The target is a bacterial class II aldolase/adducin N-terminal domain-containing protein.

Target sequence: MVKETDIRSEIVYAGKRLKEGGLVTSTDGNISIKDDKYIFITPSGYNKGELNESDIIKISIDAERIDNVIPKPSMEFFMHQFIYRKRPDIRAIIHTHAPFSTSFTVKGSIPDYSLLLESEYLPEASLLGEFKPGSMELARAAGDTSKNYDIILLKKHGVIVLGKDMKKVLEVTERFEFLCRINIYSKLL

Starting minibinder: MKLYRTEDSDGDFALMTVDSATGKMIEFAMRSDEADADAFVDARKDKYEIIEVTEAEFDAIFNAAR

Co-folded model of the target and the binder:
Amino acid sequence: MVKETDIRSEIVYAGKRLKEGGLVTSTDGNISIKDDKYIFITPSGYNKGELNESDIIKISIDAERIDNVIPKPSMEFFMHQFIYRKRPDIRAIIHTHAPFSTSFTVKGSIPDYSLLLESEYLPEASLLGEFKPGSMELARAAGDTSKNYDIILLKKHGVIVLGKDMKKVLEVTERFEFLCRINIYSKLL
Amino acid sequence: MKLYRTEDSDGDFALMTVDSATGKMIEFAMRSDEADADAFVDARKDKYEIIEVTEAEFDAIFNAAR
């Protein structure tokens, strides 16, 4: 049985690591872990590298009263909720505006996995069209796409990575960003 | 007070309650079983006008009410 304080500390740790790696800036990004009944998610308007465990918001997977939750949950909470509903097998989601991954969403393409031999172990990625951040249309599209993809690129927005535990999701987030970075650097040579 | 309900293409239900005076969403719920969705509605039908809508209509109302 995973204790709630372990879930909160994993999210705090992931935030610190993402900030140190330059994958989140200012107050962008959102991180969640799900247990059987609840989604634990980062708050809106917070620096993800400076979170305390008490800042993490606990919301029922089925969602209920959300009008009085303080601090306010991530603007993308419903995107996370839809993904978890469509993929009951996963426990962790990271969404970032990581610069090299996001650059590919602006270009409108997926990075070439063949440029790095170890990229064969990364999940496949899908590129979605342009949706307003925080919209129900984004939540539905991300949820539907998550049925077949563990990496979802959002045109002009950022990247979503989902998986069975936060350690793996964090690793994939970092490695996918590195692949994007190498893709871009190799073209500058 | 209004309760909006929609069913998606996977057979999942989304439901929300909206304060008619403020236009603000009070509750949002998802259910994977029609009986559970009906129970959500039944618990609220004395207080809320029940409105079944398309996904597109639901999404528009959600975006305006959040």

All structures and binding outcomes here are computed predictions, not laboratory measurements.

The replacement F62H ranks far worse than the starting design, our initial reference. Phe62, in the binder's second helix, rests against the target's Phe78 and Met136, and with histidine there the complex cannot be modelled reliably. A polar ring probably suits these greasy neighbours poorly.

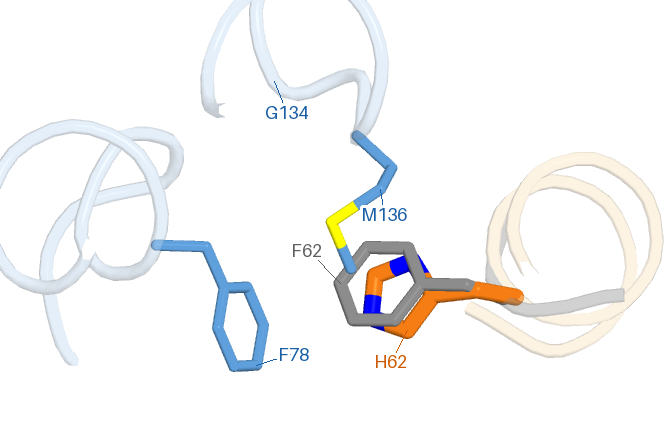
F62H, with the old side chain in gray, the new one in orange, and target residues Phe78, Gly134 and Met136 in blue. Throughout, dashed lines are the polar contacts of just the one model drawn; the description keeps to bonds found in a majority of the models.

F28V also ranks far worse. On the binder's third strand, Phe28 makes a backbone hydrogen bond with target Glu64 and lies against target Phe78, Gln81 and Met136. The variant finds no convincing binding position, perhaps because valine is too short to fill that space.

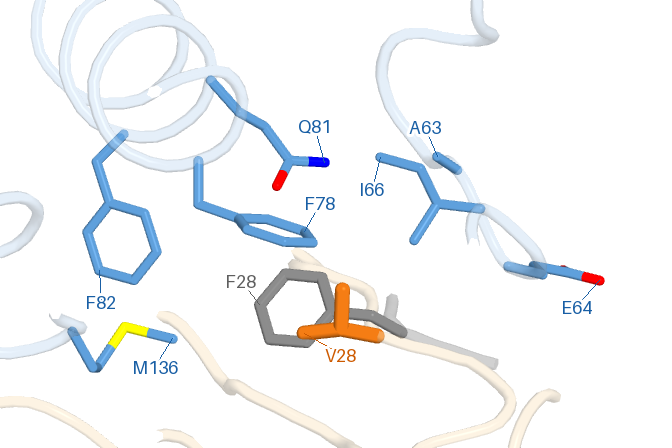
F28V among target residues including Glu64, Phe78, Gln81 and Met136.

With F28Y, the design ranks worse. Tyrosine keeps the backbone bond and the contacts with target Phe78 and Met136, but loses Gln81, while binder Asp59 now touches target Glu137. The ring seems to preserve much of the fit, though its hydroxyl may be hard to accommodate.

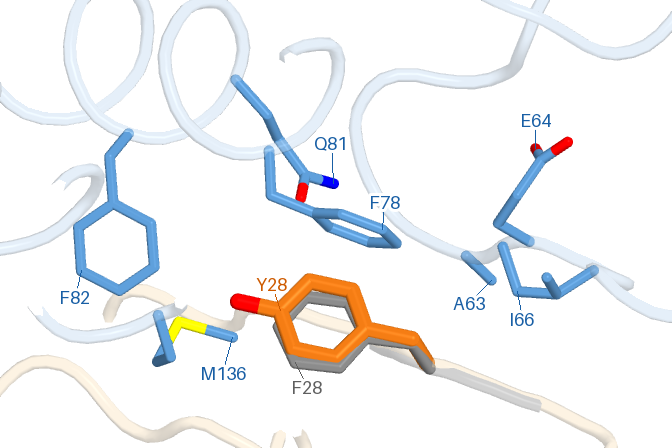
F28Y beside the target's Glu64, Phe78, Gln81 and Met136.

M30I ranks better and becomes the reference. Met30, on the binder's third strand, touches target Gln81, Phe82 and Arg85, and isoleucine keeps the latter two. Binder Asp12 gains a salt bridge to target Arg85, and binder Asp8 switches its target partner from Lys86 to Arg140. Isoleucine branches next to the backbone, a shape that favors strands and may steady this one.

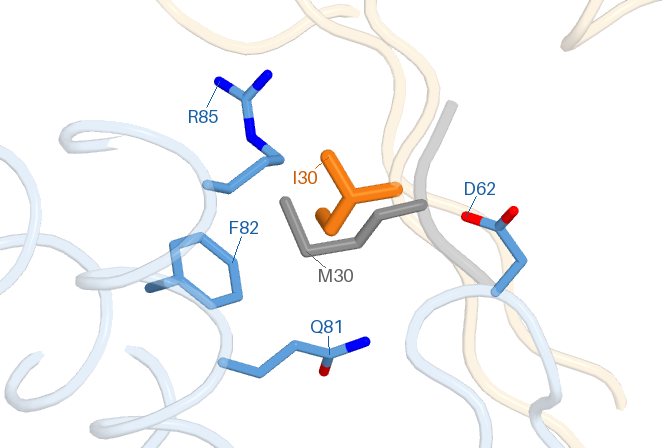
M30I with target Asp62, Gln81, Phe82 and Arg85.

Adding A14N makes the design rank better, so the reference now carries M30I/A14N. Alanine, on the binder's second strand, only grazes target Arg140. Asparagine is long and polar enough to hydrogen-bond with it, which plausibly explains the gain.

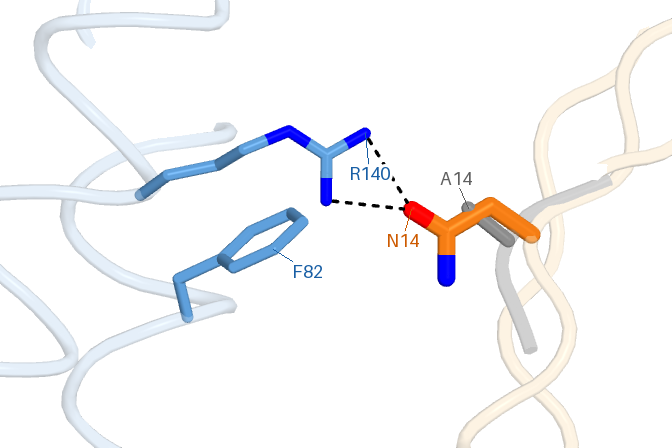
A14N near target Phe82 and Arg140.

The F58D variant ranks far worse. Phe58, in the binder's second helix, makes only glancing contact with target Met136 and Arg140, yet aspartate leaves no dependable model of the complex. The ring may support the binder's own fold in a way a small, charged group cannot.

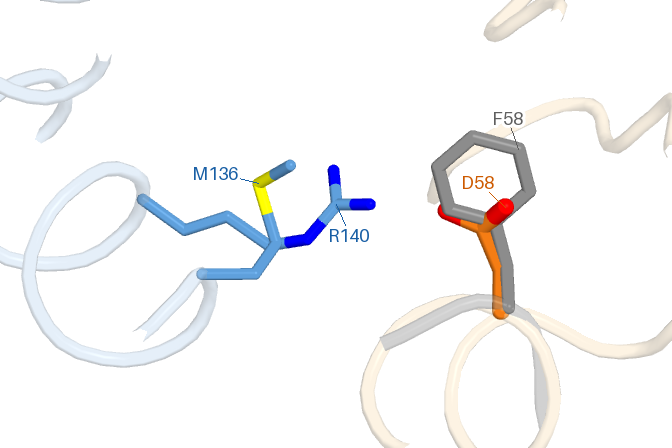
F58D overlaid on the earlier design's pose, with target Met136 and Arg140.

At the same position, F58I ranks far worse too. Isoleucine still brushes target Arg140 but no longer reaches Met136. So small a contact change hardly explains the drop, although the result suggests that ring size or shape matters as well as hydrophobicity.

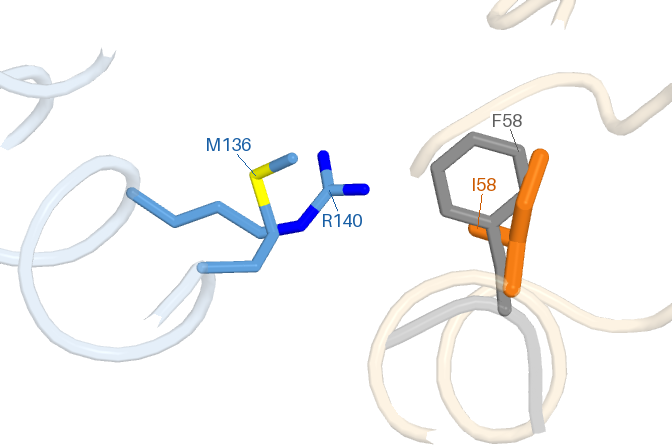
F58I next to target Met136 and Arg140.

R66S ranks far worse than the reference. At the binder's C-terminus, Arg66 hydrogen-bonds to the backbone of target Met75 and Gly134 and leans on Met75 and Phe78. Serine presumably lacks the reach to do this, and the binder's placement becomes uncertain.

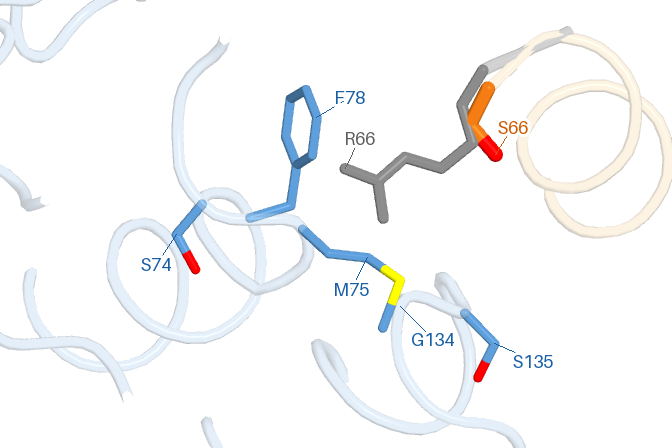
R66S laid onto the earlier design's pose, near target Met75, Phe78 and Gly134.

With R31F, the ranking is far worse. Arg31, on the binder's third strand, forms a salt bridge with target Glu64, which an uncharged ring cannot do. No trustworthy bound arrangement emerges, suggesting that this charge pair helps position the strand.

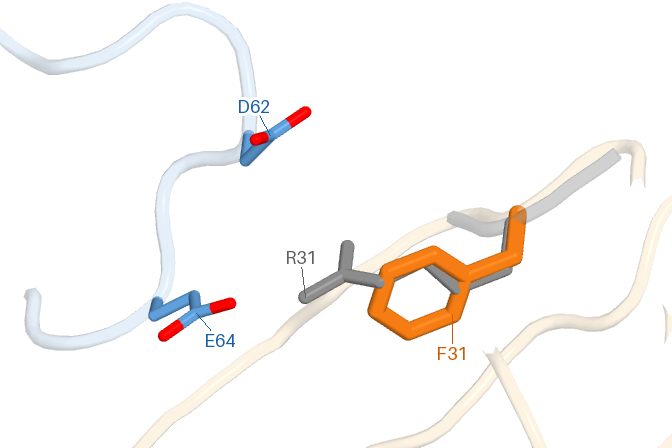
R31F superimposed on the earlier design's pose, with target Asp62 and Glu64.

F62G ranks worse. Glycine gives up the packing against target Phe78 and scarcely meets Met136. The backbone bonds from binder Ile26 and Phe28 to target Asp67 and Glu64 also vanish, though new contacts form with target Lys86 and Phe82. The setback is milder than with histidine, hinting that a gap here costs less than a polar ring.

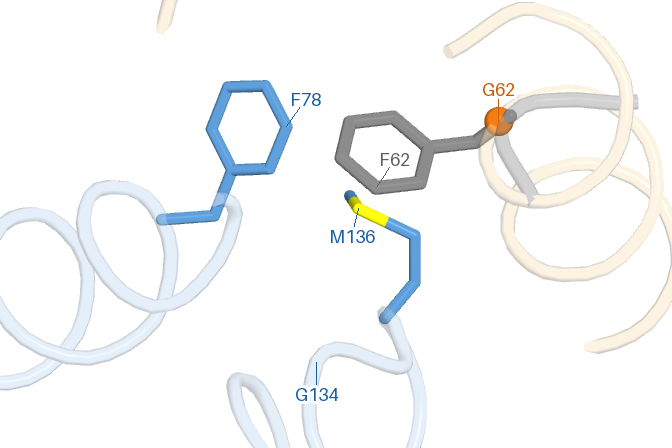
F62G facing target Phe78, Gly134 and Met136.

I30V ranks about the same, and the reference keeps isoleucine. Valine touches the same target residues, Phe82 and Arg85, and is similarly branched, which fits the idea that strand-friendly shapes suit this position. Binder Ile26 loses its backbone bond to target Asp67, and binder Glu55 its salt bridge to target Arg140, at no evident net cost.

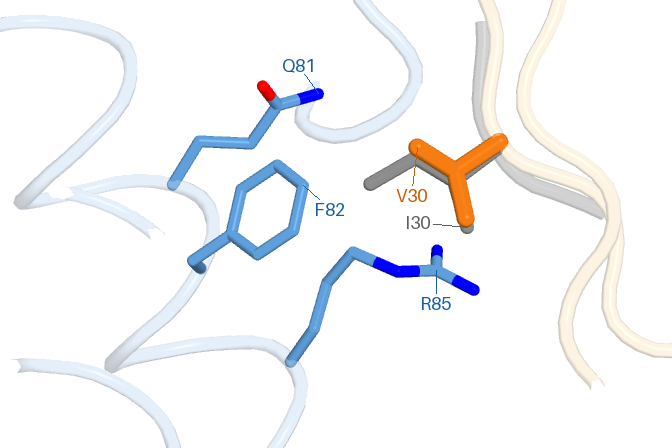
I30V alongside target Gln81, Phe82 and Arg85.

The replacement M25Y ranks far worse. Met25, on the binder's third strand, sits against target Ile66, whereas the tyrosine variant cannot be placed with confidence. A bulky, rigid ring may not fit where flexible methionine does.

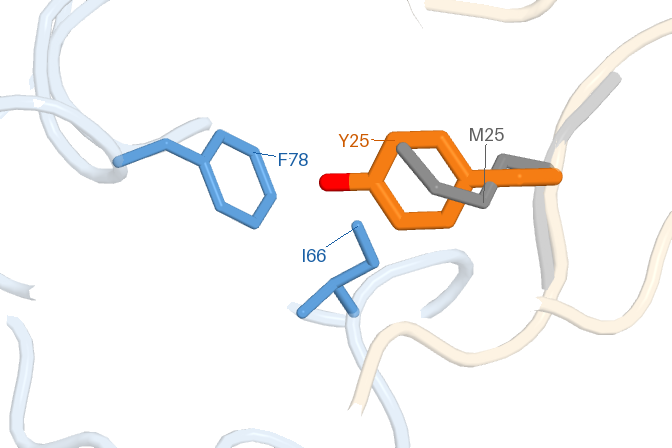
M25Y overlaid on the earlier design's pose, beside target Ile66 and Phe78.

E27R gives a variant that ranks far worse. Binder Glu27 lies along target Glu64 and Arg65, and arginine drops the Arg65 contact while gaining a salt bridge to Glu64. Other contacts appear too, but the flanking binder residues, Ile26 and Phe28, lose their backbone bonds to target Asp67 and Glu64, and Ile26 parts from target Arg65. The disturbed strand pairing probably outweighs the new attraction.

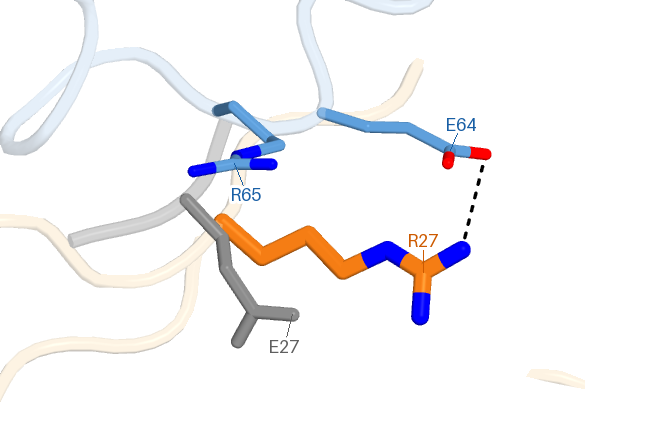
E27R with target Glu64 and Arg65.

D12E ranks better and joins M30I/A14N in the reference. On the binder's second strand, glutamate keeps aspartate's salt bridge to target Arg85. Binder Ile30 now reaches target Gln81, and binder Asp8 returns from target Arg140 to Lys86. The extra carbon may give the charge pair enough slack for its neighbours to settle.

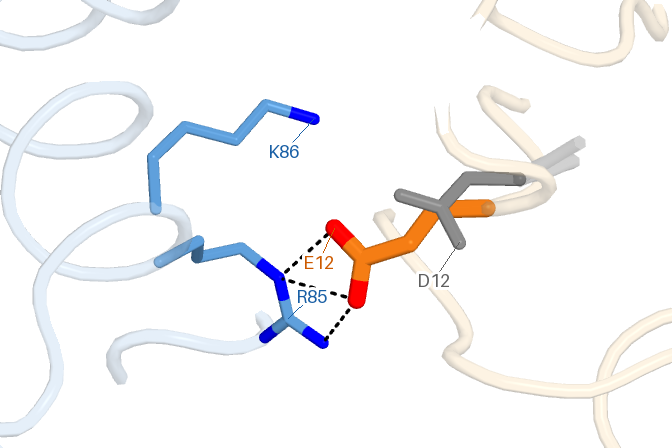
D12E near target Arg85 and Lys86.

Against this reference, F62Y ranks far worse. Tyrosine still meets target Phe78 and Met136, and binder Met25 gains a contact with that same Phe78. However, binder Phe28 and Ile30 both lose target Gln81, and binder Asp8 loses target Lys86. As with histidine, a polar group appears unwelcome here, and may shift the surrounding interface.

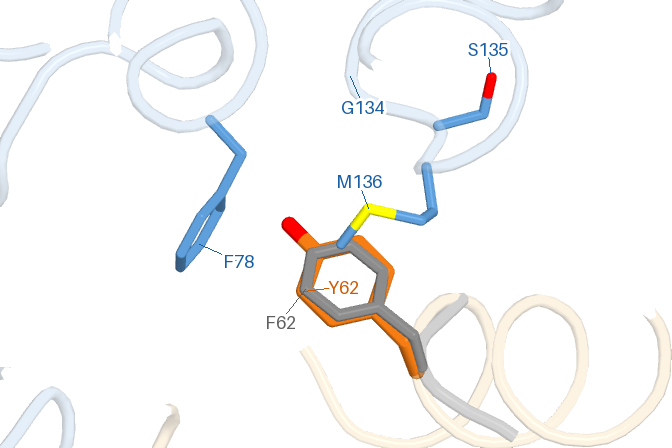
F62Y beside target Phe78, Gly134, Ser135 and Met136.

The R66Y variant ranks far worse. In the current reference, binder Arg66 hydrogen-bonds to the backbone of target Pro133 and Gly134. Tyrosine lies against target Ile66 and Phe78 instead, and among other shifts, binder Ile26 loses its backbone bond to target Asp67. Together with the serine result, this suggests that arginine's long reach to backbone oxygens matters more than bulk.

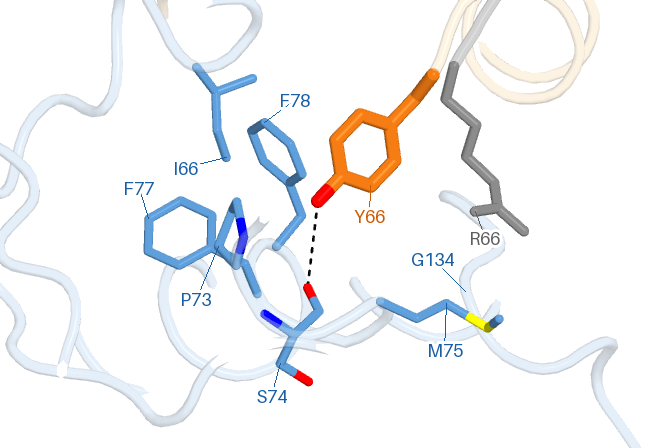
R66Y among target residues including Ile66, Met75, Phe78 and Gly134.

The best design overall is D12E/A14N/M30I, which ranks far better than the start and has a confidently predicted interface.

Final sequence: MKLYRTEDSDGEFNLMTVDSATGKMIEFAIRSDEADADAFVDARKDKYEIIEVTEAEFDAIFNAAR

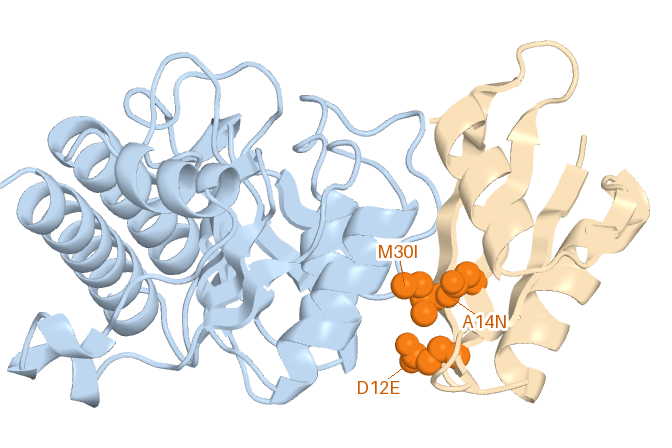
The final complex, with the target in pale blue, the binder in pale orange and the D12E/A14N/M30I side chains as orange spheres.

For this target, the predictions favor phenylalanine at binder positions 28 and 62, covering target Phe78 and Met136, and a branched hydrophobic residue, isoleucine or valine, at position 30 against target Phe82 and Arg85. They also favor a third strand that pairs backbone to backbone with the target's loop from Asp62 to Asp67.

Around that core, the preferred side chains are polar and long enough to reach their partners: binder Glu12 for target Arg85, binder Asn14 for target Arg140, binder Arg31 for target Glu64, and binder Arg66 for the target backbone around Gly134. The binder's Met25 and Phe58 are worth keeping despite their modest contacts. The predictions discourage shrinking the central rings or making them polar, replacing either arginine with an uncharged residue, and gaining a salt bridge at the expense of strand pairing.